Interviewer: The target is AdrA, a probable diguanylate cyclase from Shewanella algae, possibly just one domain of it. Its sequence is: MLIPDTLKDPRFADNPLVTGAPHIRFYAGYPLTMRNGCRVGTFCIIDVRPRELSQEDKLCLEDLGRMVENELQHMEEVCQDELTGVANRRGFELLGEMALSSCCRESFYGALLYLDLNEFKPINDTYGHSEGDAVLQAFAAMLVSCFRESDVVARLGGDEFAVLLTHLRPLDVRAIKLRFRKALAELNFRLAKPYQIRASLGEALYDPAQPRSLAELMAQADGLMYRRKPGRD

The starting binder is a nanobody: QVQLQESGGGLVQAGGSLRLSCAASGTGLIILLMGWYRQAPGKEREFVATITDDGRTYYADSVKGRFTISRDNAKNTVYLQMNSLKPEDTAVYYCAVWTESNPDYNYWGQGTQVTVSS

Where is the site?

Designer: It is a mostly helical patch of the target, comprising S145, R181, K182, A185, E186, N188, F189 and R190, with A192, Q196 and R198 in loops. Numbering is sequential along each chain, without an antibody scheme, so any residue beyond 118 is the target's. All the structures and binding effects here are predicted, and none is measured.

Interviewer: Consider T52S in CDR2. The starting design has no reliable pose, so T52 has no assignable contacts. Does the substitution raise, lower or preserve predicted binding?

Designer: It raises it greatly, and this mutant becomes the parent sequence. S52 only grazes target K182 and E186, too little to explain the gain.

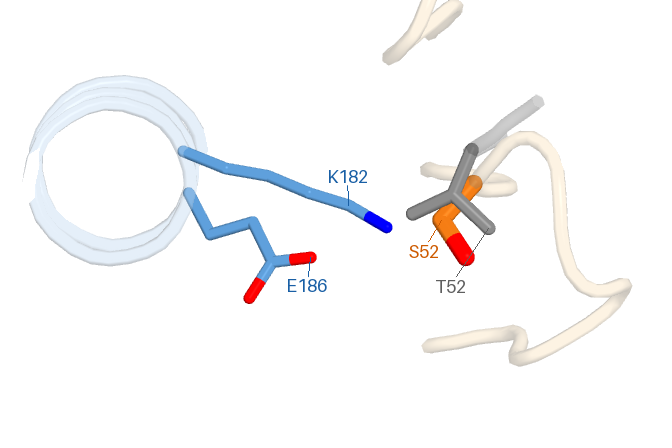
T52S near target K182 and E186, with the old side chain gray, the new one orange and target residues blue. These views use one predicted model apiece and draw its polar contacts as dashes; only those that persist from model to model count as bonds in the text.

Interviewer: D53, also in CDR2, forms a salt bridge with target K182. In which direction does D53Q push predicted binding?

Designer: Sharply downward, leaving no dependable pose. Glutamine is longer and uncharged, so the lost attraction to lysine is the likely cause.

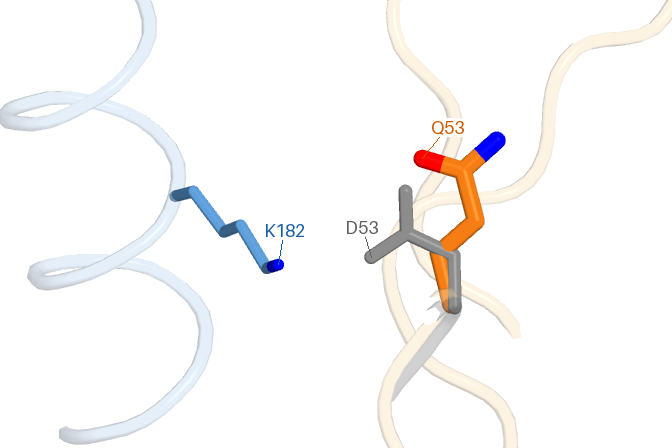
D53Q laid onto the parent's pose, beside target K182.

Interviewer: W98 in CDR3 rests against target R181, K182, A185 and F189. With W98R, is the binder predicted to become less sticky?

Designer: No, stickier, and this is the new parent sequence. R98 still lies against F189 and adds a hydrogen bond to Q196, while binder L32 and L33 lose their packing on L178 and K182, respectively. A flexible, polar chain may suit this edge of the site better than a bulky ring.

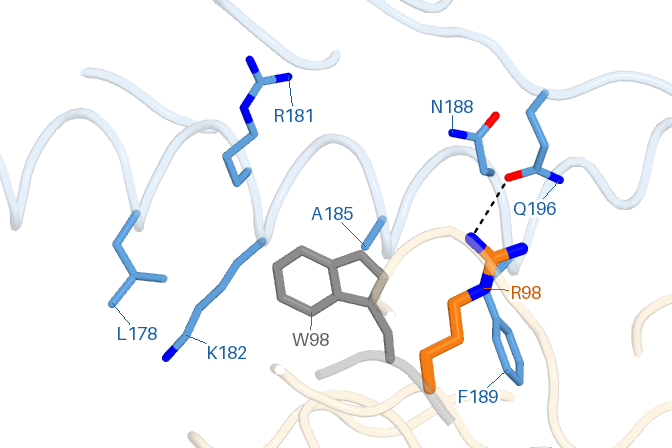
W98R among target R181, K182, A185, F189 and Q196.

Interviewer: Consider S52T with Y58N, both in CDR2. S52 brushes target E186, and Y58 lies against E186 and R190. Does the pair raise, lower or preserve predicted binding?

Designer: It roughly preserves it, so the parent sequence stays. T52 also brushes E186, while N58 hydrogen-bonds to E186 and keeps contact with R190. Threonine at 52 is thus tolerated in this combination, though the two effects could be offsetting each other.

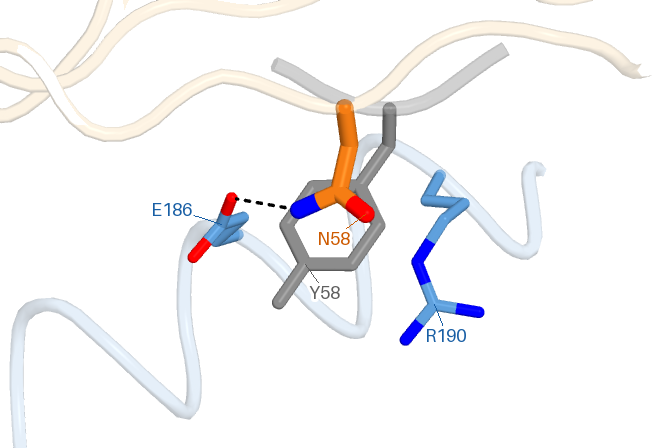
Y58N beside target E186 and R190.

Interviewer: L33 in CDR1 sits against target A185, E186 and F189. Which way does L33F push predicted binding?

Designer: Far downward. F33 touches the same residues, so the contacts don't account for the drop.

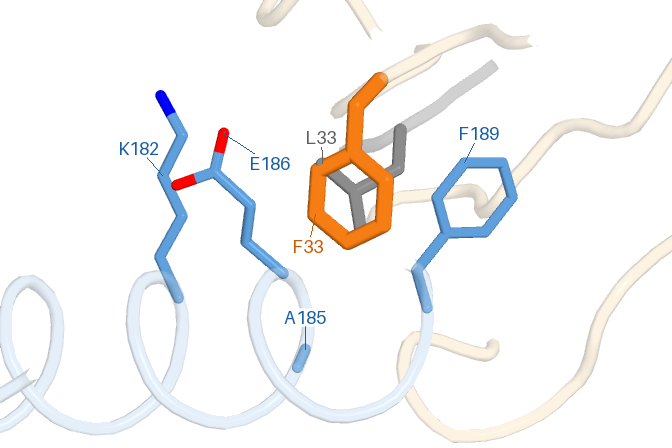
L33F with target K182, A185, E186 and F189.

Interviewer: Back to Y58, lying against target E186 and R190. Does Y58F make the modelled binder less sticky?

Designer: No, about equally sticky, and the parent sequence keeps Y58. F58 loses E186 but holds on to R190, as asparagine does, which suggests the hydroxyl is dispensable.

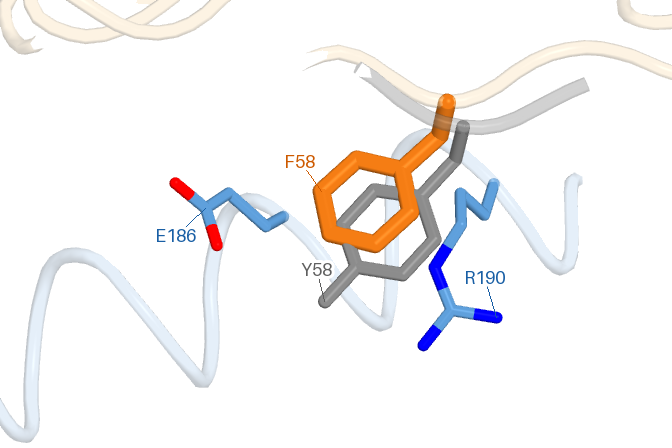
Y58F beside target E186 and R190.

Interviewer: Consider L33F together with P103R in CDR3. L33 rests on target A185, E186 and F189, and P103 just reaches A185. Is predicted binding raised, lowered or preserved?

Designer: Raised, and both substitutions enter the parent sequence. F33 now covers K182 as well, while R103 only skims R181, K182 and A185. Binder R98 gains packing on N188, and W108 on A192, as Y37 and F47 lose theirs on F189.

Since L33F alone fares badly, P103R makes the difference in this pair, though its effect alone is unknown. Removing proline may free the loop to settle around the larger ring.

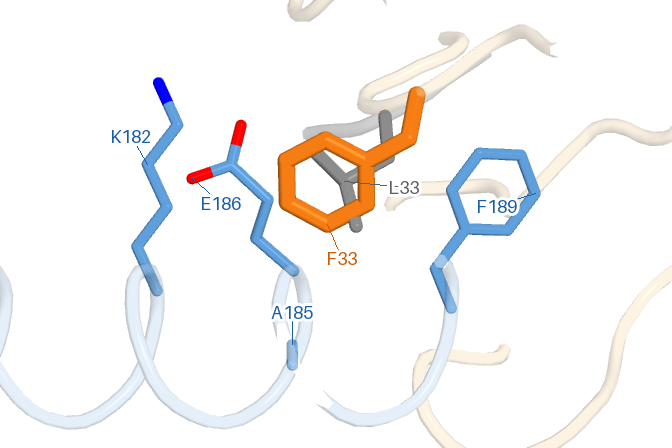
L33F, from the double mutant, with target K182, A185, E186 and F189.

Interviewer: F33 now lies across target K182, A185, E186 and F189. In which direction does F33W push predicted binding?

Designer: Steeply downward, with no trustworthy pose. Tryptophan's double ring is probably too large for the space against the helix.

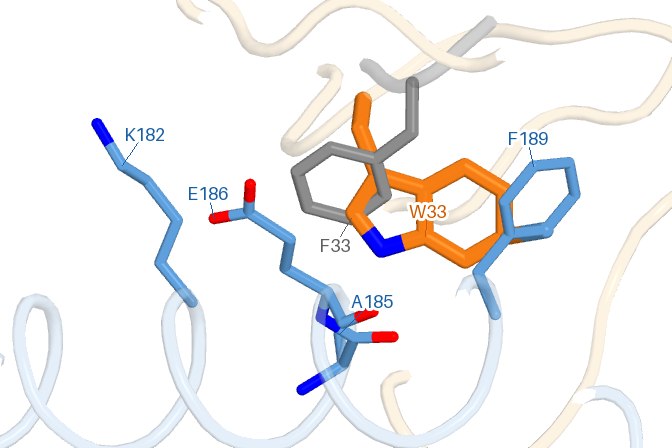
F33W with target K182, A185, E186 and F189.

Interviewer: D104 in CDR3 makes a salt bridge with target R198. With D104N, is the binder expected to be less sticky?

Designer: Yes, less sticky. N104 still hydrogen-bonds to R198. Asparagine has nearly the shape of aspartate, so the missing charge is the likely cost.

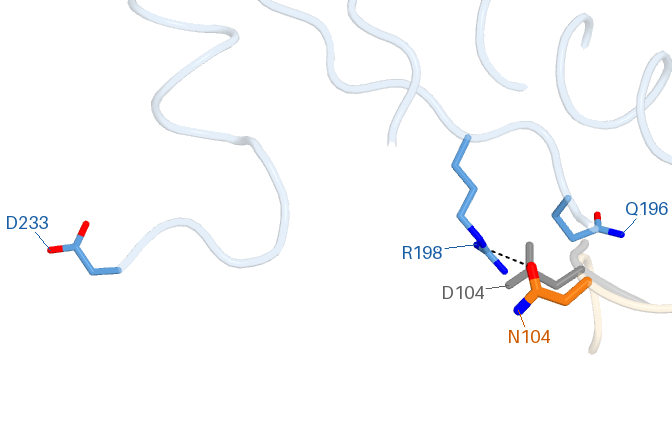
D104N near target Q196, R198 and D233.

Interviewer: Consider D104H, replacing that same partner of R198. Does it raise, lower or preserve predicted binding?

Designer: It lowers it. H104 makes only glancing contact with target Q196 and R198. A mostly neutral ring presumably cannot stand in for a carboxylate.

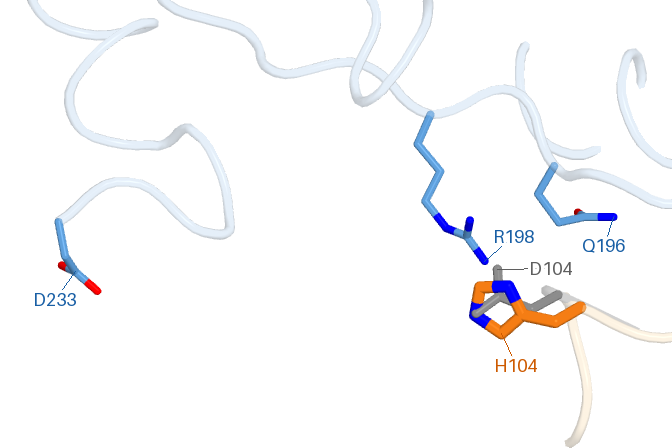
D104H near target Q196, R198 and D233.

Interviewer: M34 in CDR1 has only a faint contact with target F189. Where does M34I push predicted binding?

Designer: A long way down, and no convincing pose remains. So light a contact doesn't explain that. This position usually faces a nanobody's core, where a branched side chain might disturb the loop carrying F33.

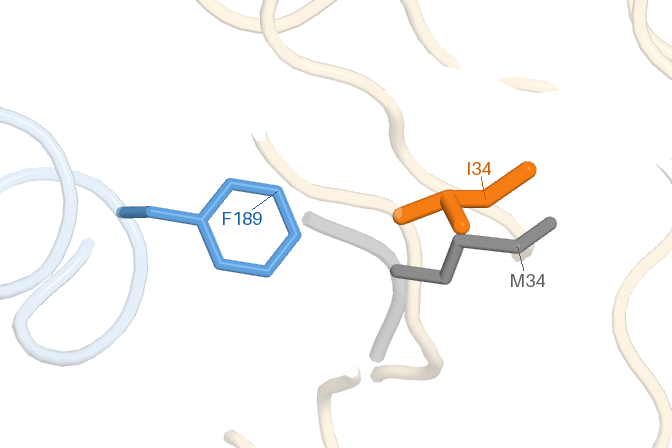
M34I near target F189.

Interviewer: T50 in CDR2 presses against target F189. Does T50W leave the modelled binder less sticky?

Designer: Yes, much less. W50 reaches E186, F189 and R190, and binder Y37 gains a hydrogen bond to the backbone of R190. But binder R56 now sits close to target K182, positive against positive. The large ring may shift the binder into a poorer fit despite the added contacts.

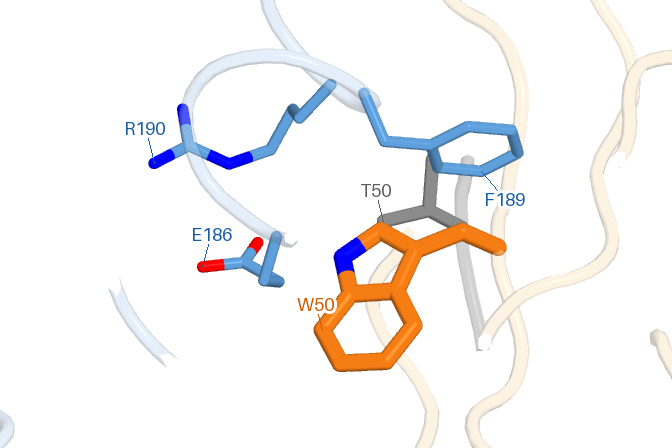
T50W with target E186, F189 and R190.

Interviewer: Consider R98G. R98 lies along target N188 and F189 and hydrogen-bonds to Q196. Is predicted binding raised, lowered or preserved?

Designer: Lowered severely, with no reliable pose. Glycine leaves no side chain to cover F189, and it may also make CDR3 too floppy.

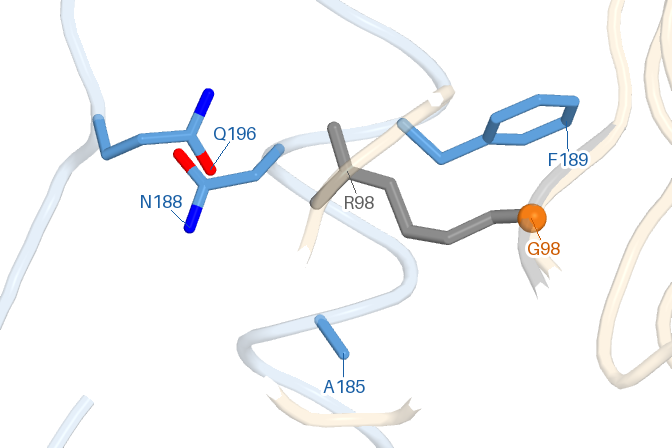
R98G laid onto the parent's pose, with target A185, N188, F189 and Q196.

Interviewer: F33 covers target K182, A185, E186 and F189, and D104 pairs with R198. In which direction do F33A and D104Q together push predicted binding?

Designer: Strongly downward, and the binder has no well-defined placement. A packing ring and a negative charge go at once. Both losses plausibly matter, but their shares can't be separated.

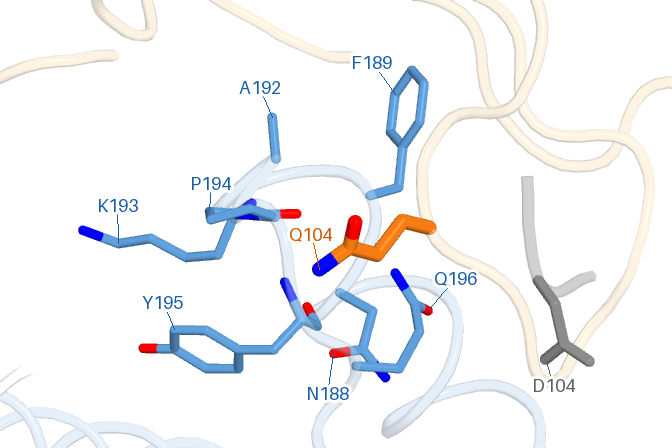
D104Q, from the double mutant laid onto the parent's pose, near target N188, F189, A192 and Q196.

Interviewer: Take F33 again, on that same stretch of helix. With F33Y, is the binder predicted to become less sticky?

Designer: Yes, far less, again without a credible pose. Tyrosine adds only a hydroxyl, which may find neither room nor a bonding partner. As with tryptophan, the position seems to allow nothing larger than phenylalanine.

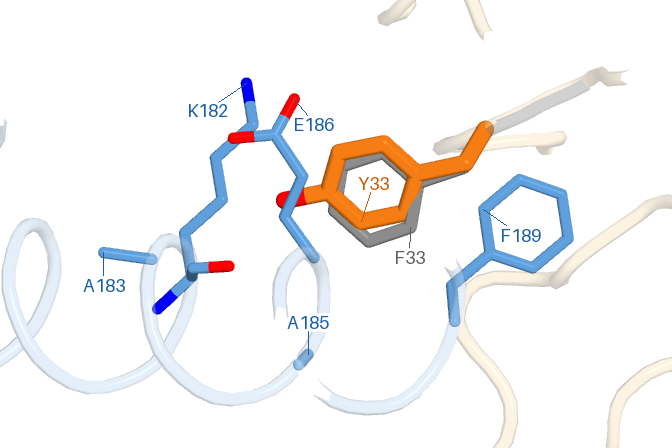
F33Y laid onto the parent's pose, with target K182, A185, E186 and F189.

Interviewer: Consider R98K, where arginine touches target N188 and F189 and bonds to Q196. Does it raise, lower or preserve predicted binding?

Designer: It more or less preserves it, and the parent sequence keeps R98. K98 retains only the packing on F189, so the Q196 hydrogen bond looks optional. Set beside tryptophan and glycine, this suggests that a long, flexible, positive side chain is what suits the position.

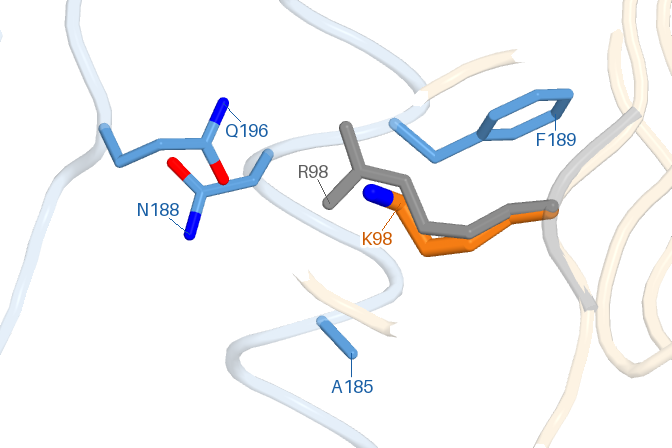
R98K with target A185, N188, F189 and Q196.

Interviewer: In CDR3, A96 touches target F189 and D104 bridges to R198. Which way do A96L and D104L together push predicted binding?

Designer: Downward. L96 still meets F189, while L104 trades the salt bridge for a backbone hydrogen bond to Q196. Binder Y37 moves its hydrogen bonding from the backbone of F189 to that of R190 and L191, and R98 loses N188. The lost charge fits the other results at 104, but A96L may contribute too.

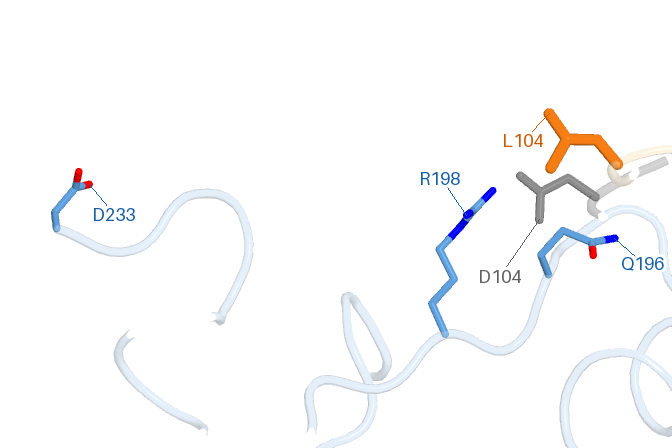
D104L, from the double mutant, near target Q196, R198 and D233.

Interviewer: Which design comes out best overall?

Designer: The one carrying L33F, T52S, W98R and P103R. Its predicted binding is far better than the start's, though the modelled interface is only moderately confident. Its sequence is: QVQLQESGGGLVQAGGSLRLSCAASGTGLIILFMGWYRQAPGKEREFVATISDDGRTYYADSVKGRFTISRDNAKNTVYLQMNSLKPEDTAVYYCAVRTESNRDYNYWGQGTQVTVSS

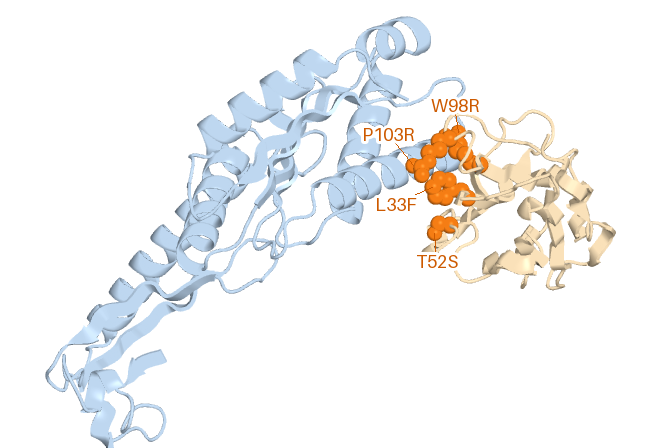
The final complex, with the target pale blue, the binder pale orange and the side chains that differ from the start as orange spheres.

Interviewer: What does this target want from a binder?

Designer: The predictions favor close packing around target F189, supplied by binder F33, T50, A96, R98 and N106. Framework residues extend the surface, with Y37 bonding to the backbone of F189, Y37 and W108 resting on A192, and F47 on R190. Around this they favor complementary charges: binder D53 and D54 facing K182, R56 facing E186, and D104 facing R198.

Position 98 does best with arginine or lysine, and 58 tolerates several side chains that reach R190. Phenylalanine at 33 is favored only alongside R103, and the benefit of serine at 52 seems to depend on context. The predictions argue against neutralizing D53 or D104, putting tyrosine or tryptophan at 33, isoleucine at 34 or tryptophan at 50, and stripping 98 down to glycine.